# Mutational analysis of a minibinder against a bacterial RES domain-containing protein

The target was a bacterial RES domain-containing protein, possibly a single domain of it. Its binding site spanned a helical stretch rich in basic residues, loops presenting hydrophobic side chains, and a pocket bordered by strands and a glycine-rich loop. All structures and outcomes described here were computed, and none rests on a binding measurement.

Target sequence: MIVYRIAKLKKRATDLSGMGAYKEGGRWNNAGTYMLYTSENSSLAYLENLVHFEIENSPPNLYIMSIELKIDDTLIYTLPDKIYPANWQEIGNLQNKRIGDELMEERKFLGIKTRSAINKLEYNYLLNPLFPGYHELVSVRLVEELAVDARLVK

Starting binder, 76 residues: NRRERRNRRLRRMHFDPLDRLSLMDLRKIREAEEESEEAARKAAKFFLSFLENMARLYEQLLKDEAEGDDDYDDQF

Modelled complex:
Amino acid sequence: MIVYRIAKLKKRATDLSGMGAYKEGGRWNNAGTYMLYTSENSSLAYLENLVHFEIENSPPNLYIMSIELKIDDTLIYTLPDKIYPANWQEIGNLQNKRIGDELMEERKFLGIKTRSAINKLEYNYLLNPLFPGYHELVSVRLVEELAVDARLVK
Amino acid sequence: NRRERRNRRLRRMHFDPLDRLSLMDLRKIREAEEESEEAARKAAKFFLSFLENMARLYEQLLKDEAEGDDDYDDQF
Repeated sequence: MIVYRIAKLKKRATDLSGMGAYKEGGRWNNAGTYMLYTSENSSLAYLENLVHFEIENSPPNLYIMSIELKIDDTLIYTLPDKIYPANWQEIGNLQNKRIGDELMEERKFLGIKTRSAINKLEYNYLLNPLFPGYHELVSVRLVEELAVDARLVK
Repeated sequence: NRRERRNRRLRRMHFDPLDRLSLMDLRKIREAEEESEEAARKAAKFFLSFLENMARLYEQLLKDEAEGDDDYDDQF
């Protein structure tokens, strides 16, 4: 299957480490947990990055990574709707981070399928760089440059 | 060593087999030992793959810090 991630710099367009999440945390992990945030389609990946854009700090171009997952469905844990914390879409929800950290520490799954907080009808795939065989199962298939349309940045 | 502790536990589950075994019982014990050894080999391969992934991530962390590189991409 193919999942998508955006890199701001060309040197990061082949980076599958989840080092940013390790350093700073994210919606589904505390700092100290490796996690690679990806999206089910390239438009969702773009949307997830757009919420962080500031015109004075945004690069003129982005790099869209098409990432191949060489898996069957048994390696992806779909987070059940009943498990989502009540305020899971809010930034800084500690229960989200605990759920993500515990699933990555277990190493039972290559990744977690979660709803997007920005568009809950679509899904993100949160990959575990520590999962056994990760570098054989996960690879960058294609990198394409995308110019940011000025109408999307204020 | 996690593998060594696991193997020690499996050995402690050995019966005293030679006093009361039939040929069928000997086959069952041998098959269980073979299945346990295969499971231990598979677990060791997974643990080694995990350690390799940890080493790659640690090396990247050290390289990025040595270069002053903190330009990571956003999380969701």

The binder comprised two helices and an acidic tail. Initially, helix 2 lay across target Met19, Tyr34, Leu130 and Pro132, while the tail ran past target Lys11 and Arg12 to the pocket around Tyr37. Each step mutated the best binder so far, termed the parent sequence.

## 1. p.His14Phe/p.Asp73Asn

The predictions cast p.His14Phe/p.Asp73Asn as a large gain for binding. In helix 1, His14 had lacked a stable partner, whereas Phe14 rested against target Tyr34 and hydrogen-bonded through its backbone to Tyr22. Binder Leu10 also engaged target Tyr22 and Lys23. In the tail, Asn73 retained the aspartate's contacts with target Ala7 and Lys8 and added Arg5 and Ile6. The more hydrophobic ring may have anchored helix 1, although neither mutation was tested alone. Both were carried forward.

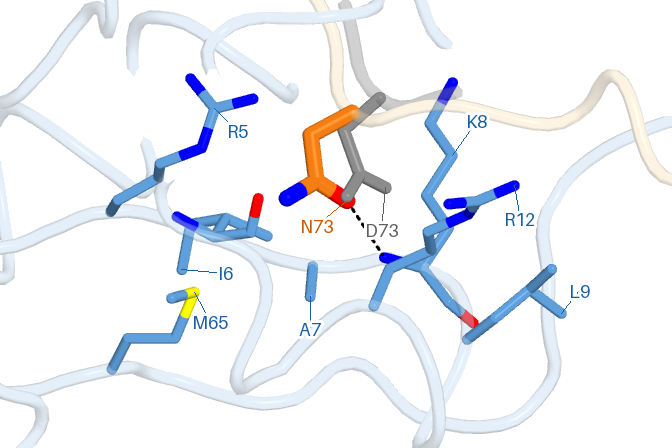
Binder p.Asp73Asn near target Arg5, Ile6, Ala7 and Lys8, with the old side chain gray, the new one orange and target residues blue. The close-ups each come from a single predicted structure, whose polar contacts are dashed; the text follows the consensus of the predictions, so the two can differ.

## 2. p.Phe14Leu/p.Arg56Leu/p.Phe76His

For p.Phe14Leu/p.Arg56Leu/p.Phe76His, predicted binding went down sharply. Leu14 only grazed target Tyr34, and His76 made little contact with the pocket where Phe76 had met target Tyr37, Thr38, Glu48 and Asn124. Leu56 preserved the contact with target His135. Losing the phenyl rings was the likelier cause, and the parent sequence was retained.

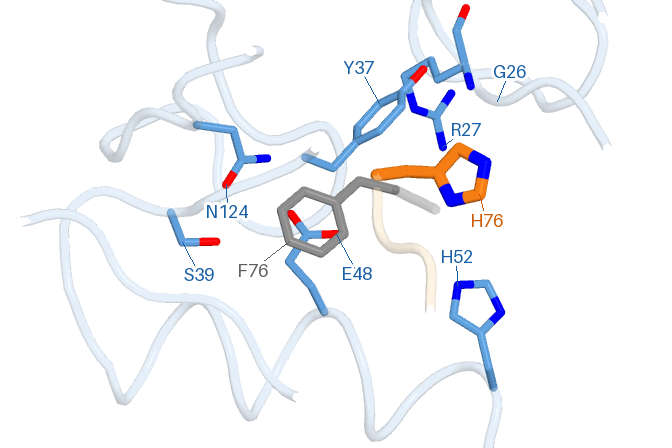
Binder p.Phe76His with target Arg27, Tyr37, Glu48 and Asn124.

## 3. p.Arg2Glu/p.Leu10His/p.Gln75His

Introducing p.Arg2Glu/p.Leu10His/p.Gln75His gave a binder predicted to be far poorer than the parent sequence. Position 2 had no persistent contact in either form. His10 lost leucine's hold on target Tyr22 and Lys23, and His75 lay against target Glu24 instead of Gly20, Ala21 and Tyr37. Disruption of either helix 1 or the tail could explain the result. The set was discarded.

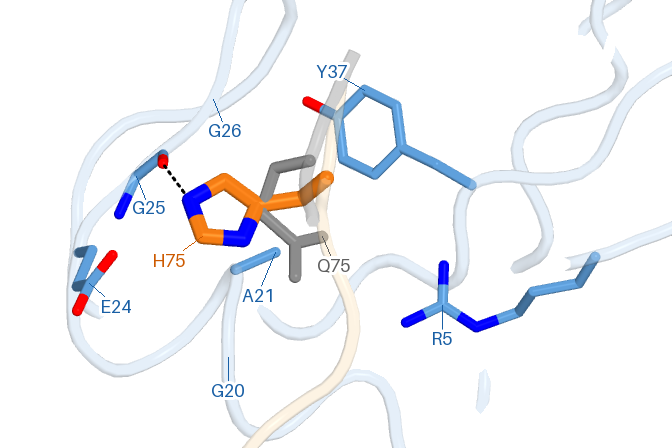
Binder p.Gln75His with target Gly20, Ala21, Glu24 and Tyr37.

## 4. p.Asp25Tyr/p.Gln75Met

The expected effect of p.Asp25Tyr/p.Gln75Met on affinity was strongly detrimental. The binder could not be placed reliably, so its new contacts were unknown. Tyrosine removed the charge that had paired Asp25 with target Arg107, and methionine removed the Gln75 amide beside the pocket. Either might have mattered, and neither was kept.

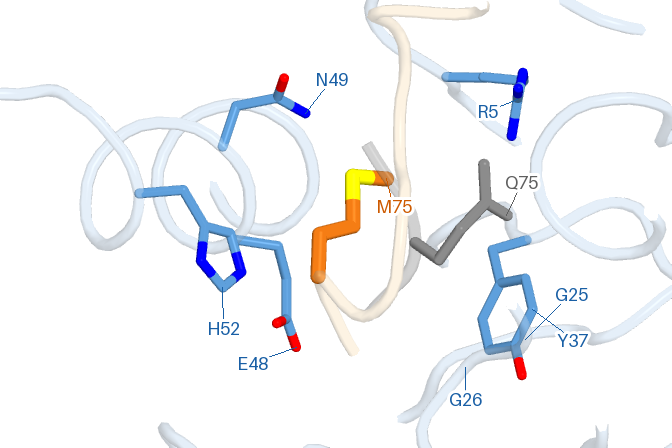
Binder p.Gln75Met with target Gly25, Gly26, Tyr37 and His52.

## 5. p.Asp64Ser

Modelled binding with p.Asp64Ser improved. This helix 2 position exchanged a salt bridge with target Arg12 for a hydrogen bond to Lys23. Binder Asp70 lost its own bridge to that lysine, while the Gln75 backbone gained a hydrogen bond to target His52. A small, neutral side chain may have let the tail settle more favorably, despite the lost charge pairs. Ser64 entered the parent sequence.

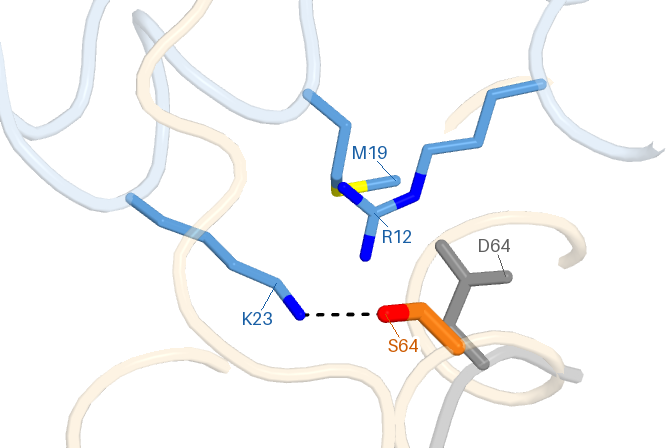
Binder p.Asp64Ser with target Arg12, Met19 and Lys23.

## 6. p.Leu10Tyr/p.Leu21His/p.Arg56Tyr

After p.Leu10Tyr/p.Leu21His/p.Arg56Tyr, the binder was predicted to bind much more loosely. Previously, Leu10 had touched target Tyr22 and Lys23, Leu21 target Glu105 and Arg107, and Arg56 target His135. Rigid rings may have been hard to accommodate together, but no dependable arrangement emerged to show why. The parent sequence stood.

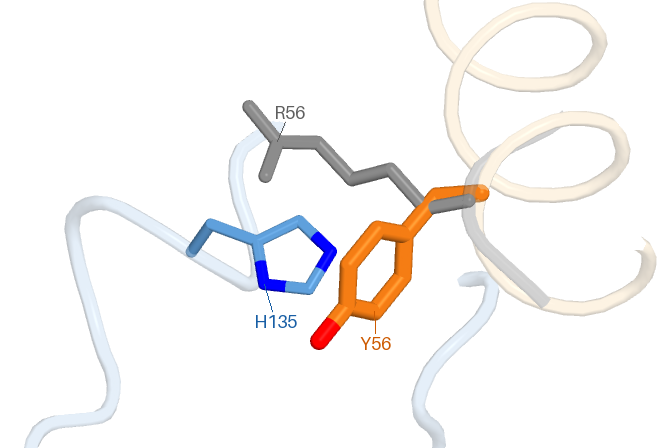
Binder p.Arg56Tyr with target His135.

## 7. p.Arg6Glu/p.Leu10Lys/p.Asp74Arg

With p.Arg6Glu/p.Leu10Lys/p.Asp74Arg, computed binding fell steeply. The charge reversals abolished salt bridges from Arg6 to target Glu24 and from Asp74 to target Arg5, while Lys10 scarcely reached target Tyr22. Arg74 found new partners in target Glu48, Asn49 and His52, but these apparently could not offset the lost charge pairing and hydrophobic contact. None was adopted.

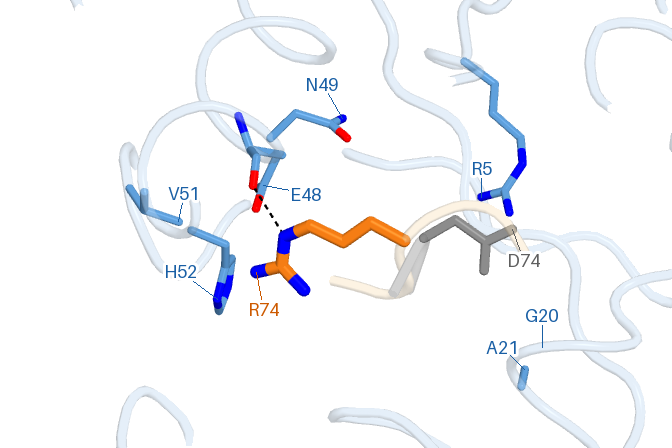
Binder p.Asp74Arg with target Arg5, Glu48, Asn49 and His52.

## 8. p.Leu10Tyr

On its own, p.Leu10Tyr amounted to a large loss for predicted binding. Tyr10 held neither of leucine's partners, target Tyr22 and Lys23. Binder Met13 and Phe14 also lost contacts with target Tyr22, and Phe14 with Tyr34. The bulkier ring seemed to dislodge this stretch of helix 1 in this parent sequence, which kept Leu10.

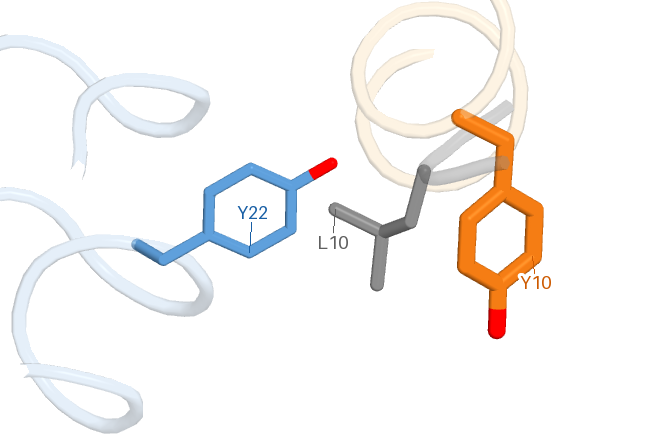
Binder p.Leu10Tyr with target Tyr22, the old binder superimposed on the new pose.

## 9. p.Met13His

For p.Met13His, modelled binding went down markedly. Met13 had nestled against target Tyr22, Ala31 and Gly32, whereas His13 made no lasting contact. Binder Leu10 and Phe14 also lost their backbone hydrogen bonds to target Tyr22. A long, flexible side chain probably followed this surface better than a short, polar ring. Met13 was retained.

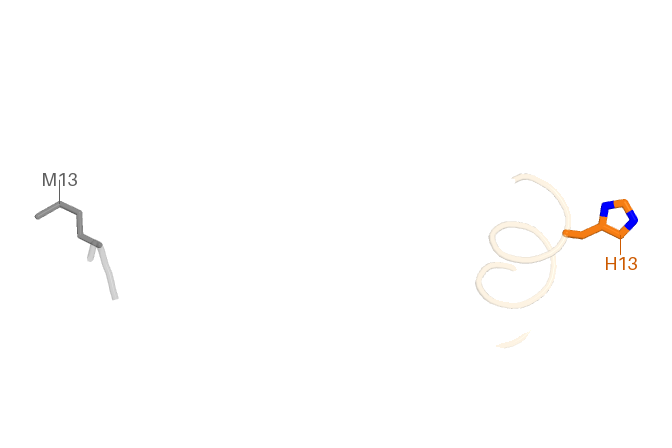
Binder p.Met13His, the old binder superimposed on the new pose, with no target residue near enough to draw.

## 10. p.Leu61Trp/p.Gln75Lys/p.Phe76Thr

The binder carrying p.Leu61Trp/p.Gln75Lys/p.Phe76Thr was expected to be far poorer than the parent sequence. Trp61 stayed on target Met19 but lost Tyr22. Lys75 touched only target His52, giving up glutamine's fit against Ala21, Gly25, Gly26 and Tyr37 and its hydrogen bonds. Thr76 no longer reached target Thr38 or Asn124, suggesting an underfilled pocket. The set was dropped.

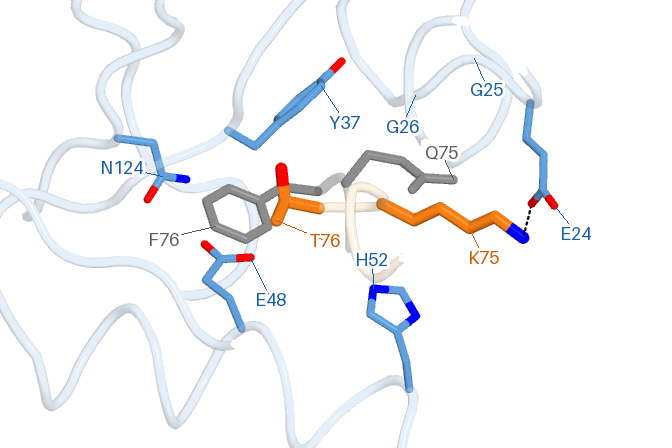
Binder p.Gln75Lys/p.Phe76Thr with target Gly25, Tyr37, His52 and Asn124.

## 11. p.Phe46Asp

No appreciable effect on affinity was predicted for p.Phe46Asp. Phe46, in helix 2, had lain against target Arg107 and Pro132, and aspartate kept only the proline contact. Tolerance of so different a side chain suggested that the ring contributed little. The parent sequence was unchanged.

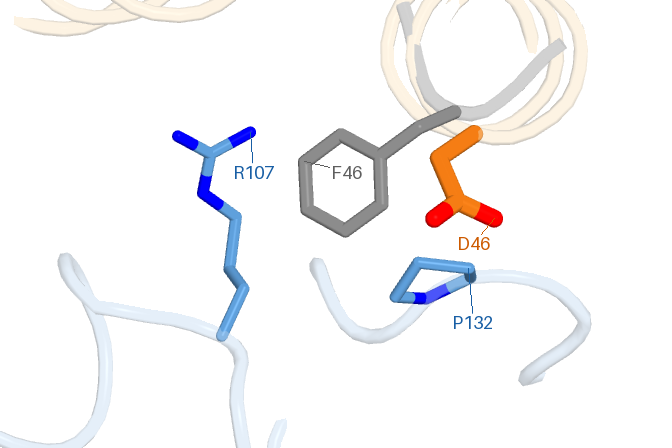
Binder p.Phe46Asp with target Arg107 and Pro132.

## 12. p.Asp25Glu/p.Leu57Val/p.Asp71Leu

Computed binding with p.Asp25Glu/p.Leu57Val/p.Asp71Leu worsened. Glu25 preserved the salt bridge to target Arg107, and position 71 remained peripheral. Leu57 had fitted against target Ser17, Tyr34 and Pro129, but the shorter valine merely skimmed that region. This may explain why the binder shifted and helix 1 lost hydrogen bonds from positions 10 and 14 to target Tyr22. None was kept.

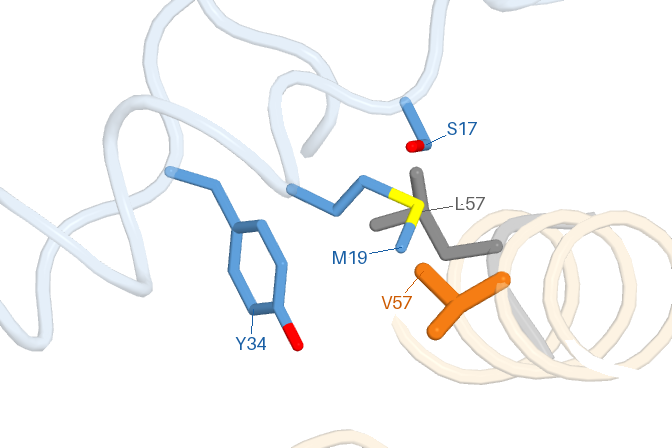
Binder p.Leu57Val with target Ser17, Met19 and Tyr34, the old binder superimposed on the new pose.

## 13. p.Arg56Thr/p.Ser64Gln/p.Gln75His

After p.Arg56Thr/p.Ser64Gln/p.Gln75His, much looser binding was predicted. Thr56 still met target His135, and Gln64 traded target Lys23 for Arg12, Asp15 and Met19. His75 abandoned glutamine's site around target Gly25 and Tyr37, touching only His52, and helix 1 contacts rearranged. Loss of Gln75 was a plausible cause, though not an isolated one. The parent sequence stood.

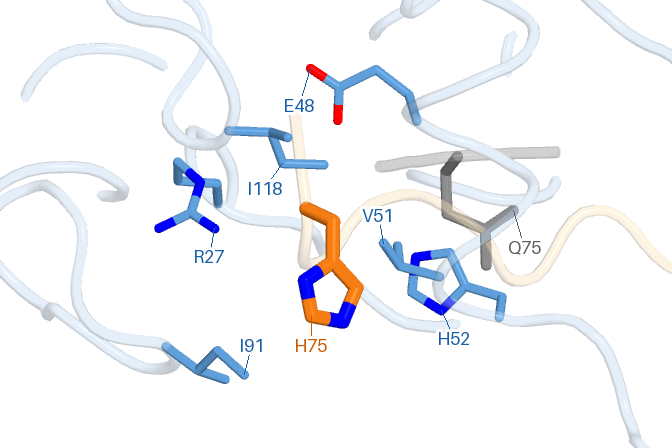
Binder p.Gln75His with target Arg27, Glu48 and His52, the old binder superimposed on the new pose.

## 14. p.Leu21Tyr

The predictions marked p.Leu21Tyr as a loss for binding. Tyr21 retained leucine's contacts with target Glu105 and Arg107 and added Leu130, which binder Asn53 and Leu57 now also lay against. The contacts did not explain the decline, and Leu21 was retained.

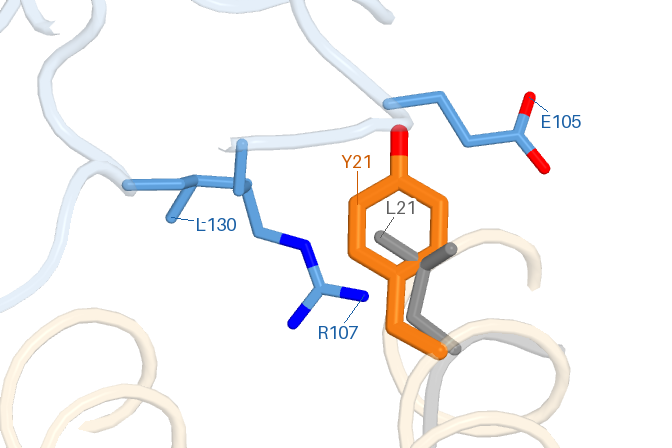
Binder p.Leu21Tyr with target Glu105, Arg107 and Leu130.

## 15. p.Leu21Tyr/p.Phe76Trp

For p.Leu21Tyr/p.Phe76Trp, predicted binding went down. Tyr21 behaved as before. Trp76 kept phenylalanine's pocket contacts and reached target Ser39, but binder Gln75 lost contact with target Ala21 and Tyr37. Because the decline resembled that from p.Leu21Tyr alone, the pocket seemed to accept a larger aromatic ring without evident benefit. Neither was adopted.

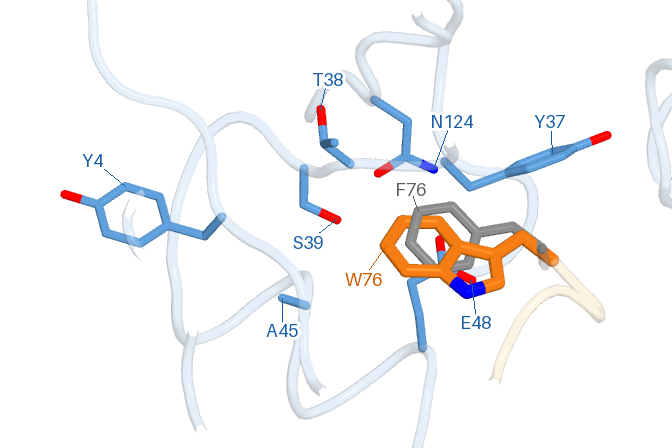
Binder p.Phe76Trp with target Tyr37, Thr38, Ser39, Glu48 and Asn124.

## 16. p.Lys28Glu/p.Phe46Asp/p.Asn53Asp

Introducing p.Lys28Glu/p.Phe46Asp/p.Asn53Asp gave a binder modelled as far poorer than the parent sequence. Glu28 removed a positive charge near target Arg107 but formed no salt bridge, and Asp46 again touched only target Pro132. Asn53 had hydrogen-bonded to the target backbone at Pro129, Leu130 and Phe131, whereas Asp53 bonded to target His135. Aspartate cannot donate hydrogen bonds to backbone carbonyls, and p.Phe46Asp alone had been neutral, making position 53 the leading suspect. The set was discarded.

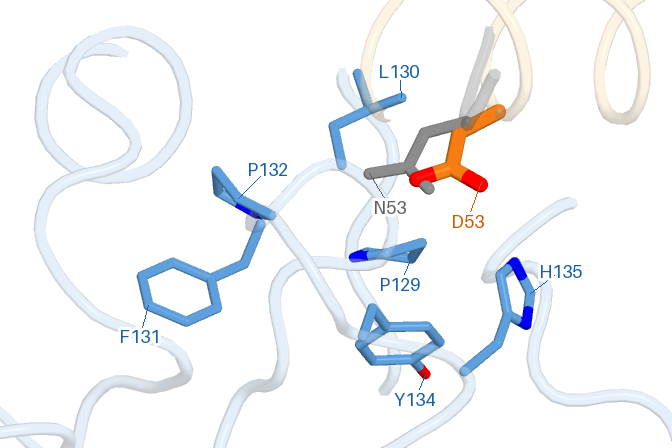
Binder p.Asn53Asp with target Pro129, Leu130, Phe131 and His135.

## 17. p.Leu10Tyr/p.Pro17Leu/p.Phe50Leu

The computed effect of p.Leu10Tyr/p.Pro17Leu/p.Phe50Leu on affinity was beneficial. Unlike in step 8, Tyr10 kept the backbone hydrogen bond to target Tyr22 and the contact with Lys23. Pro17 had only brushed target Gly32, whereas Leu17 rested on target Tyr34. Leu50 largely relinquished phenylalanine's contact with target Arg107, while binder Asn53 and Leu57 closed onto target Leu130. Removing proline may have regularized helix 1 and made room for tyrosine, although the contributions were not separated. All three were carried forward.

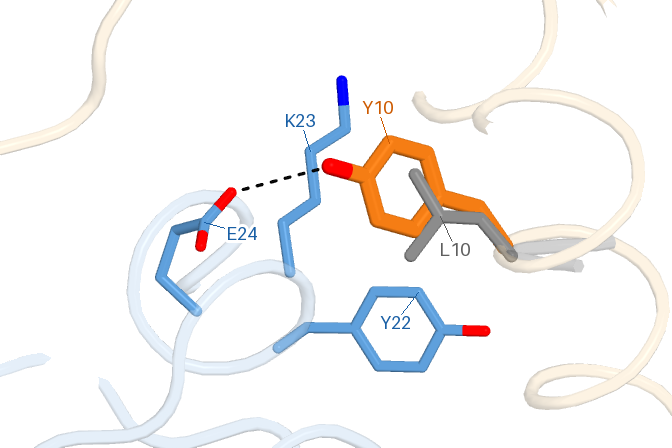
Binder p.Leu10Tyr with target Tyr22, Lys23 and Glu24.

## 18. p.Phe46Met

Predicted binding with p.Phe46Met held roughly steady. Like aspartate earlier, methionine kept the contact with target Pro132 and lost Arg107, again implying that this position did not need a ring. Phe46 remained in the parent sequence.

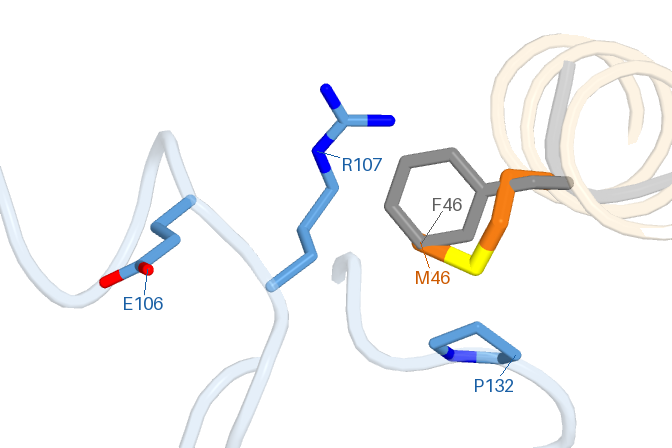
Binder p.Phe46Met with target Glu106, Arg107 and Pro132.

## 19. p.Met13Arg/p.Ser36Gly

After p.Met13Arg/p.Ser36Gly, the binder was expected to bind about as before. Arg13 lost target Tyr22 but stayed against Ala31 and Gly32. Its long, flexible chain may have stood in for methionine where histidine could not. Loop position 36 had no stable target contact with either residue. Neither mutation was adopted.

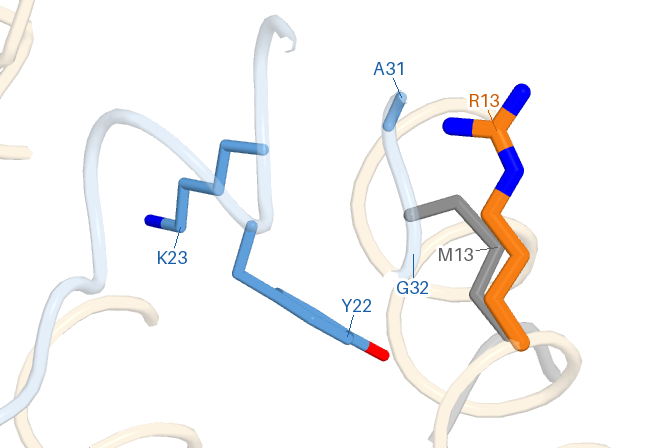
Binder p.Met13Arg with target Tyr22, Lys23, Ala31 and Gly32.

## Final design and target preferences

The best design carried p.Leu10Tyr/p.His14Phe/p.Pro17Leu/p.Phe50Leu/p.Asp64Ser/p.Asp73Asn. It was predicted to bind far better than the starting binder, with a confidently modelled interface.

Final sequence: NRRERRNRRYRRMFFDLLDRLSLMDLRKIREAEEESEEAARKAAKFFLSLLENMARLYEQLLKSEAEGDDDYNDQF

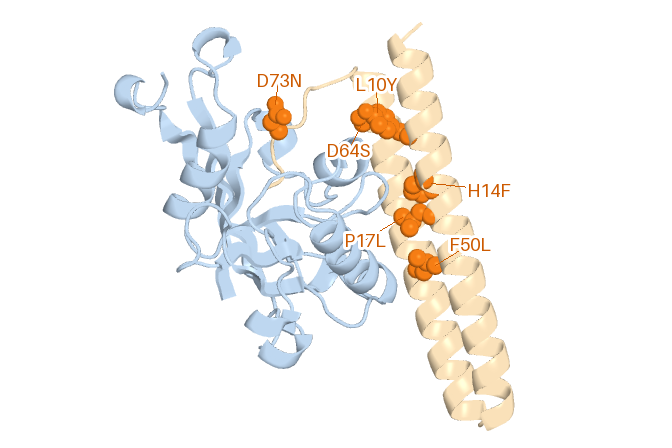
The final complex, with the target pale blue, the binder pale orange and side chains that differ from the start as orange spheres.

On helix 1, the predictions favored a largely hydrophobic face against target Tyr22 and Tyr34, with Phe14, Leu17 and a long, flexible residue at position 13. Position 10 suited leucine, or tyrosine when accompanied by Leu17 and Leu50. An acidic residue at position 25 paired with target Arg107.

On helix 2, they favored the Asn53 amide against the target backbone around Leu130, leucine's reach at position 57, and serine over aspartate at position 64. Position 46 was permissive. In the tail, they favored Asn73, an acidic Asp74 beside target Arg5, Gln75 against the target's glycine-rich loop, and a large hydrophobic ring at position 76. Several of these preferences rested on combined mutations and remained inferences.

The predictions disfavored histidine at binder position 13, tyrosine at 21, and tyrosine introduced alone at 10. They also argued against combinations that placed histidine or lysine at 10, reversed the charges at 6 and 74, made position 53 acidic, replaced Gln75, or shrank the side chains at 14, 57 or 76.